Designing a nanobody against a glyoxalase-like protein

How can a nanobody grip a surface where hydrophobic side chains lie among charges, amides and exposed backbone? Covering the greasy parts is favorable, but polar groups that lose their water need new partners. This is the problem posed by the target, a Glyoxalase/Bleomycin resistance-like N-terminal domain-containing protein from Bacteroidota. All structures and binding outcomes here are computed, not measured in the lab.

Target sequence: MNNIQFLALQPFIPSGSDFEKAKAFFTELGFTVNWSDGSYAGLEKDSCRFILQKYDQPQFAENLMLTIAVNDVAAFRDEVLARELPEKYGIRIGGIQSQPYGKEVNLIDPAGVCWHFVE

Starting nanobody: EVQLVESGGGLVQAGGSLRLSCAASGFTVSRYLMTWYRQAPGKEREWVAAIRSDGRLYYADSVKGRFTISRDNSKNTVYLQMNSLKPEDTAVYYCNVRPHRALEPEDRYWGQGTQVTVSS

The two are predicted to dock like this:
Amino acid sequence: MNNIQFLALQPFIPSGSDFEKAKAFFTELGFTVNWSDGSYAGLEKDSCRFILQKYDQPQFAENLMLTIAVNDVAAFRDEVLARELPEKYGIRIGGIQSQPYGKEVNLIDPAGVCWHFVE
Amino acid sequence: EVQLVESGGGLVQAGGSLRLSCAASGFTVSRYLMTWYRQAPGKEREWVAAIRSDGRLYYADSVKGRFTISRDNSKNTVYLQMNSLKPEDTAVYYCNVRPHRALEPEDRYWGQGTQVTVSS
């Protein structure tokens, strides 16, 4: 594969029961919806890309986990709370933990997918 | 059922060595960040060493060069080799694991702890 470049990786992420609400939630996190057809949406923020899929299977969502490296977990958590995203979208966000590898905050999205934000 | 059982603590003279063991059941240690913490009387619980699922090792500055964390996946056990022990290493030592979906910092499974006492 010496001359082949992998330019991006885009996982498919389940929306849960409300695709439009999930899409709006990720927009509030700062993602841009690059395209959407009502069953799929391409989302991007900085170097992070994924495809939101209209798909509601709680067991699948609970087995899916992602890590996003961020520059400031405290500011991220403060912004999530200041925007009242837990109340608006039914998401959950935990407290900041100092791990040996860095500061971390976990977030459960509308579908039940666990996102690890690590500084 | 997740369980963690520490052993190997005791009374040792300054400069001595001890090896702590953390036998785990109900999960596979190699899939998680396994961390040793300690708590001295009147102090907050502090981490001292960790081993990540990919084999990376982490040490607090106060123990670096003296303590070594390792694991034996066939025994589902994590170890803490403590050398050149000092009176300030006196504490109850705990191992723990955090579930991958844990939200709060306190959402961890802890062992009951093993006492290490270093006499001067």

Initially, binder L33 in CDR1, W47 in the framework, and A50 and Y58 in CDR2 gather around the target's P100–Y101 loop, while CDR3 lies across neighboring strands and loops. Numbering is sequential along each chain. Each trial alters the template, the best binder so far, and its changes are kept only if the prediction improves.

Trial 1. Is Y58F+L103F+P105E predicted to bind more strongly than the template, or more weakly?

Result: Far more weakly. Binder Y58 originally meets target P100 and Y101, while in CDR3, L103 lies against target R92, G94, N106 and I108, and P105 against target G95 and Q97. The variant cannot be placed reliably, so no single cause emerges.

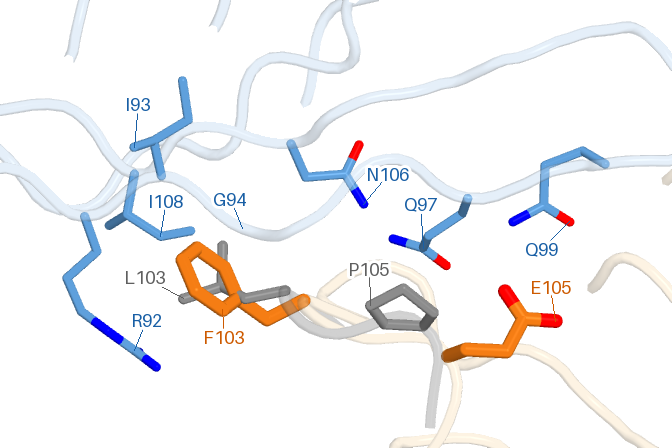
L103F and P105E near target R92, Q97 and I108, with old side chains gray, new ones orange and target residues blue. Dashes in these pictures mark polar contacts in a single prediction; only those that persist from model to model count as bonds in the text.

Trial 2. What is the expected affinity change for S30N+H100W+E104N?

Result: An increase. In CDR3, W100 keeps histidine's contact with target M65 and its backbone hydrogen bond to H116. The larger ring also rests against target L66, C114 and H116 and bonds to the C114 backbone. Binder position 30 still has no steady contact, and N104 retains the bond to target G95. Tryptophan seems the likeliest contributor, though the changes come together. All three enter the template.

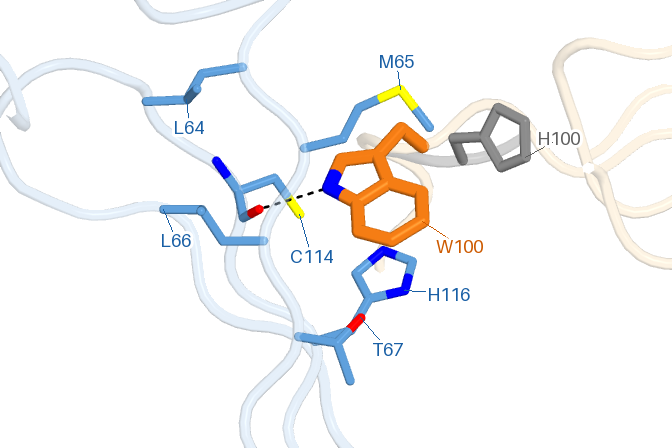
H100W beside target M65, L66, C114 and H116.

Trial 3. Where does W100F+N104D stand relative to the template in predicted binding?

Result: Far behind. Phenylalanine, which has no ring NH to donate, loses the bond to target C114 and the broader packing of tryptophan. Binder D104 also lets go of target G95. Either loss could matter.

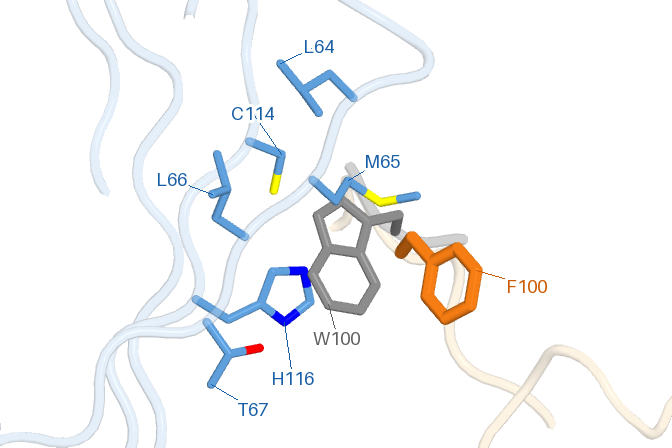
W100F beside target M65, L66, C114 and H116.

Trial 4. Is R101L modelled as a stronger binder or a weaker one?

Result: A much weaker one. This CDR3 arginine touches target E62 and C114 and hydrogen-bonds to the G112 backbone, despite the like charge of target R92 nearby. Leucine gives no dependable binding geometry, perhaps because it lacks arginine's reach and donor groups.

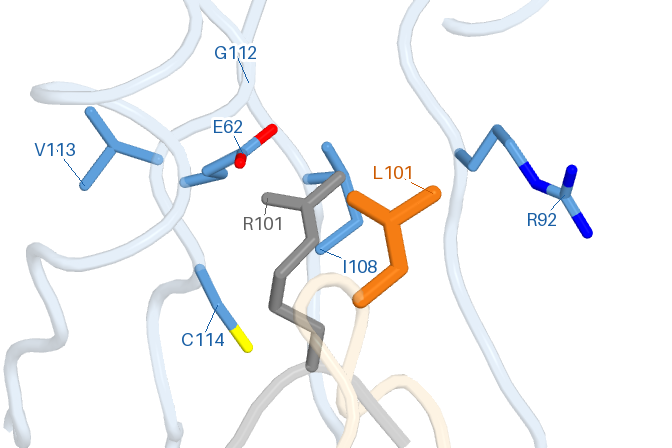
R101L near target E62, R92, G112 and C114.

Trial 5. How is affinity expected to move with Y58L+L103Y+P105L?

Result: Sharply down. In the template, these positions respectively meet the target's P100–Y101 loop, its R92, N106 and I108 patch, and its Q97. The variant's placement is too uncertain to show which contact fails.

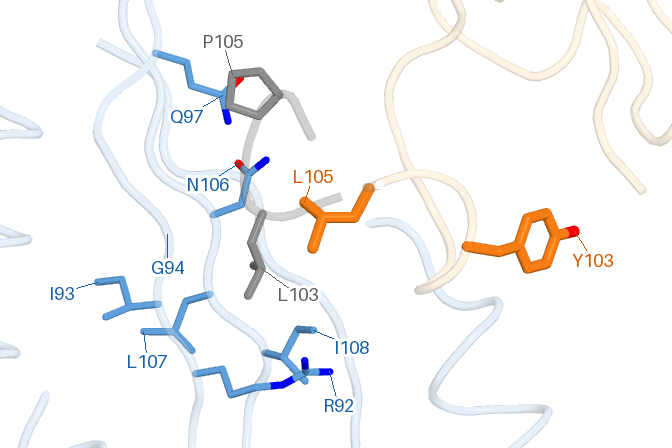
L103Y and P105L laid onto the earlier design's pose, near target R92, Q97 and I108.

Trial 6. Does Y58W+R98Q fall ahead of the template or behind it in computed binding?

Result: Ahead. Binder W58 offers target P100 and Y101 a broader ring than tyrosine does. In CDR3, R98 has a salt bridge to target E104 and a hydrogen bond to Y101; glutamine instead hydrogen-bonds to target Q99 and E104. Binder Y32 also gains contact with target H116. Neither change can be credited alone, and both are carried forward.

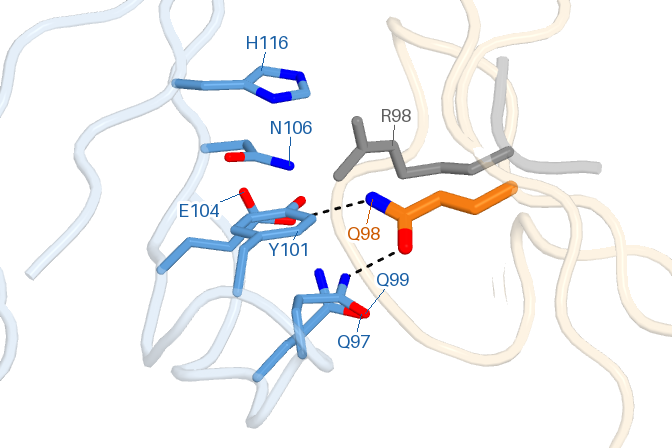
R98Q among target Q99, Y101 and E104.

Trial 7. Is W100H predicted to strengthen binding or weaken it?

Result: Weaken it. Histidine still touches target M65 but loses L66 and the bond to the C114 backbone. This lone reversal supports tryptophan's role in trial 2. Histidine can donate a hydrogen bond too, so ring size and donor position probably make the difference.

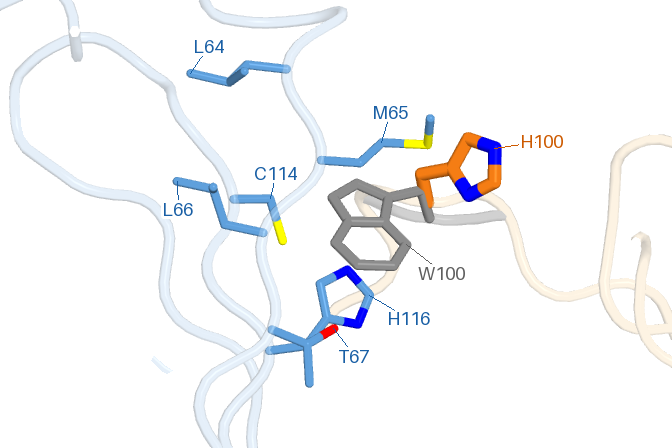
W100H beside target M65, L66, C114 and H116.

Trial 8. What affinity change is expected from L103F?

Result: A large decrease. Phenylalanine keeps target R92 and I108 but trades N106 and L107 for I93 and G94, and its backbone no longer bonds to target Q97. The flat ring apparently cannot settle where branched leucine does.

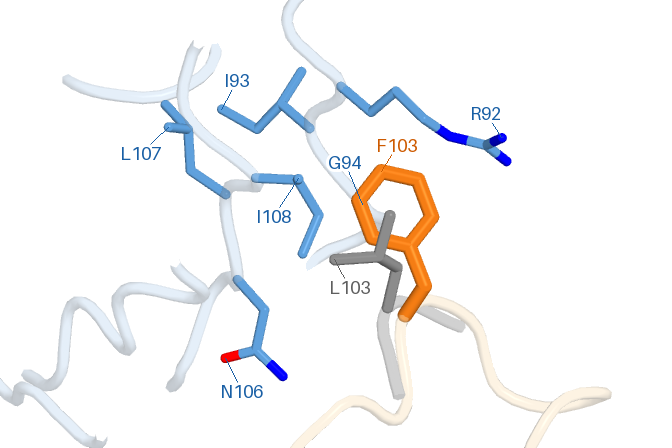
L103F among target R92, I93, G94, N106 and I108.

Trial 9. Where does predicted binding place L33E+R101W+N104D?

Result: Far behind the template, with no trustworthy bound arrangement. The replaced residues meet target Y101, then E62 and G112, then G95, respectively. Added negative charge or the missing arginine could be responsible.

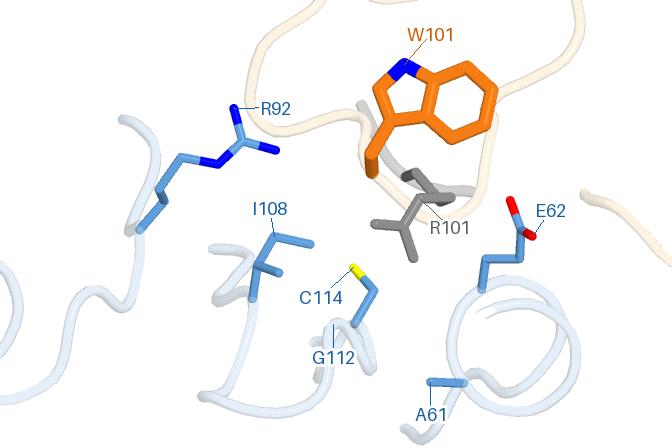
R101W near target E62, R92, G112 and C114.

Trial 10. Which better describes L33F in the model, a stronger binder or a weaker one?

Result: A weaker one. Phenylalanine touches target P100 as well as leucine's partner Y101, but binder Y32 loses target H116 and binder L103 loses target L107. The extra bulk may shift how the nanobody sits.

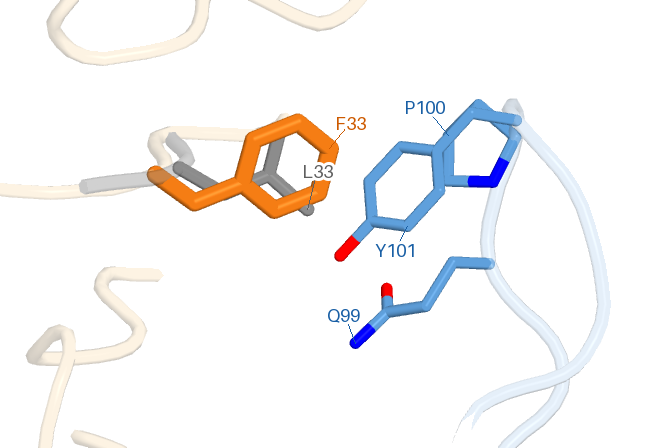
L33F beside target Q99, P100 and Y101.

Trial 11. What happens to expected affinity with W58F+W100I+N104D?

Result: It falls steeply. Binder F58 still meets target P100 and Y101, but I100 keeps only target M65 among tryptophan's partners, and its backbone bonds to target N106 instead. Binder D104 again loses target G95. Positions 100 and 104 are the likelier causes.

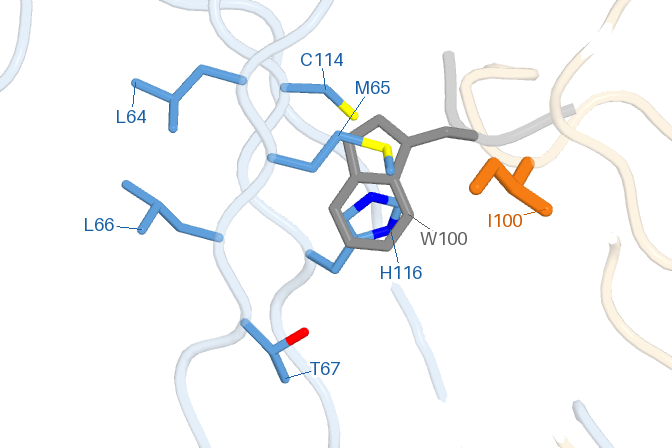
W100I beside target M65, L66, C114 and H116.

Trial 12. Where does A50T stand against the template in predicted binding?

Result: Ahead, and T50 joins the template. Both alanine and threonine touch target P100, while binder Q98 loses its bond to target E104. Threonine may fit the proline more snugly, but the contacts do not explain the gain.

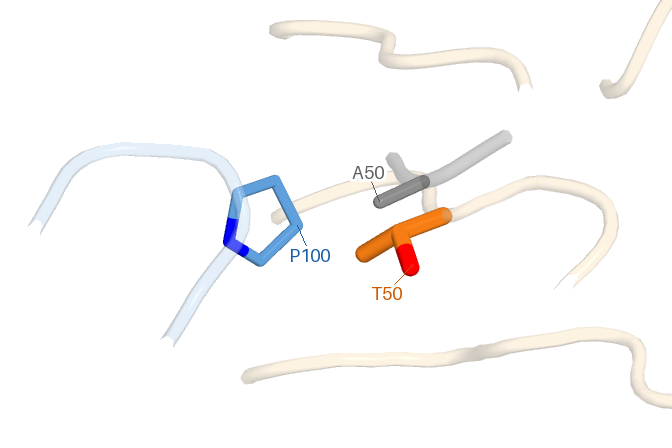
A50T beside target P100.

Trial 13. Is L103Y+N104S+R108K computed to bind more tightly or less?

Result: Less tightly. Binder Y103 loses target L107 and the backbone bond to Q97, echoing phenylalanine, and S104 loses target G95. In CDR3, K108 preserves arginine's bond to target Q97, so suspicion falls on the other two changes.

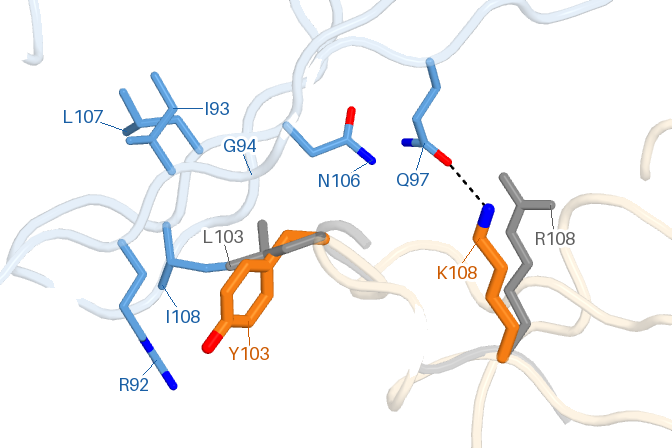
L103Y and R108K near target R92, Q97, N106 and I108.

Trial 14. What is the expected effect of Y32I+W58R on affinity?

Result: A large decrease. In CDR1, isoleucine gives up tyrosine's contacts with target M65 and H116. Binder R58 keeps target Y101 but loses P100. Removing either aromatic ring could account for the drop.

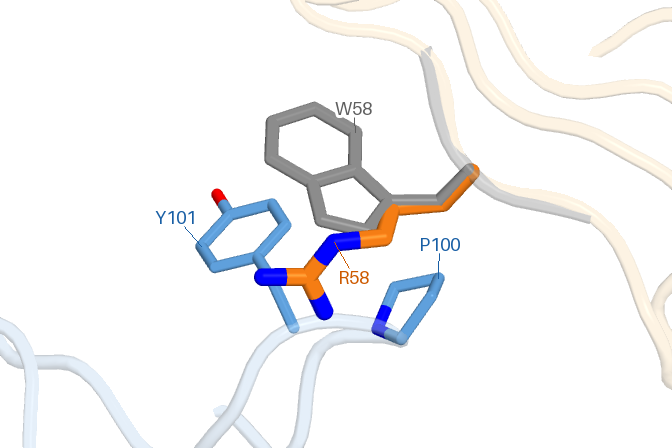
W58R beside target P100 and Y101, with the old binder laid onto the new pose.

Trial 15. How does Q98L+W100H+A102V compare with the template in modelled binding?

Result: It trails far behind, and no convincing complex emerges. Leucine cannot make glutamine's bond to target Q99, and histidine is already unfavorable alone. Valine might crowd the spot where the backbone of binder A102 bonds to target N106.

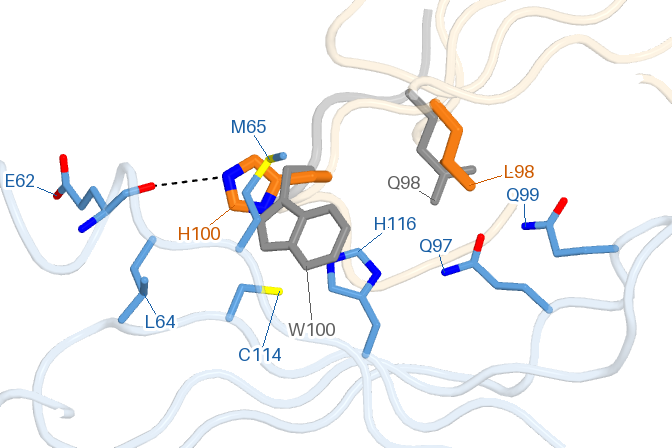
W100H and Q98L near target M65, Q99, C114 and H116.

Trial 16. Is L103S predicted to be a stronger binder or a weaker one?

Result: A far weaker one, whose position on the target is unresolved. Small, polar serine probably cannot fill the space that leucine occupies against target R92, N106, L107 and I108.

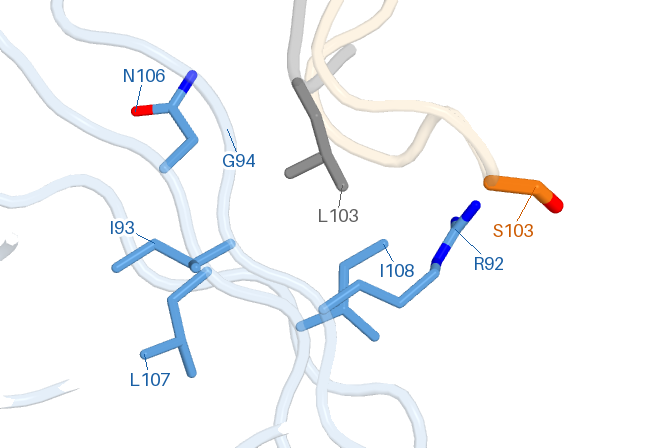
L103S laid onto the earlier design's pose, near target R92, N106, L107 and I108.

Trial 17. Which way is affinity expected to go with R101Y?

Result: Down. Tyrosine only grazes target I108 and C114, giving up arginine's contact with target E62 and its bond to the G112 backbone. A rigid ring seems a poor substitute for a long, flexible donor.

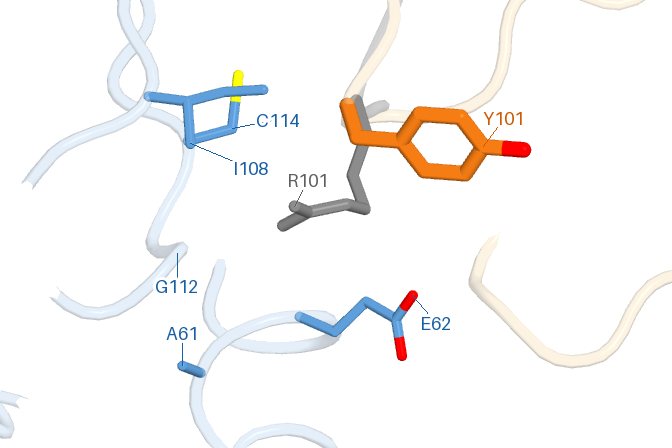
R101Y near target E62, I108, G112 and C114.

The best design comes from trial 12 and carries S30N+A50T+Y58W+R98Q+H100W+E104N. Its interface is modelled with confidence, and it is predicted to bind far better than the starting nanobody.

Final nanobody: EVQLVESGGGLVQAGGSLRLSCAASGFTVNRYLMTWYRQAPGKEREWVATIRSDGRLWYADSVKGRFTISRDNSKNTVYLQMNSLKPEDTAVYYCNVQPWRALNPEDRYWGQGTQVTVSS

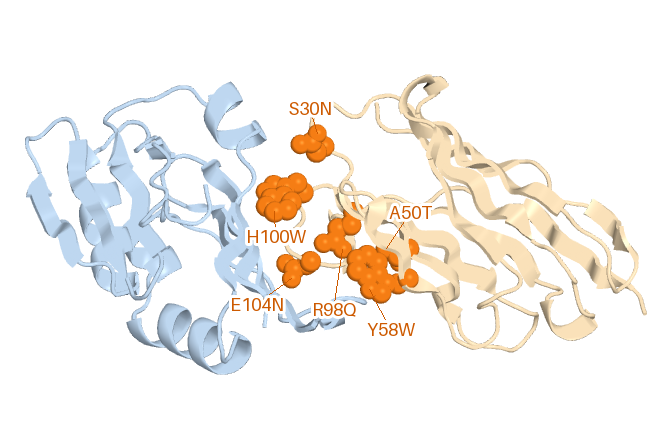
The final complex, with the target pale blue, the binder pale orange and side chains that differ from the start as orange spheres.

What does this target want from a binder? The predictions favor a CDR3 that combines close fit with hydrogen bonds involving backbone. At binder position 100 they favor tryptophan, which spans target M65, L66, C114 and H116 and bonds to the C114 backbone. At 101 they favor arginine, which reaches the backbone of target G112, and at 103 leucine, which fits against target R92 and N106 through I108.

Around the target's P100–Y101 loop, the predictions favor leucine at binder position 33 and threonine at 50, alongside the unchanged W47. The binder's aromatic Y32 and W58 and its neutral amides Q98 and N104 also belong to the preferred interface, though the evidence for them comes only from combined changes.

The predictions argue against smaller side chains at binder position 100, leucine or aromatics at 101, aromatics or serine at 103, phenylalanine at 33 and, less certainly, aspartate at 104.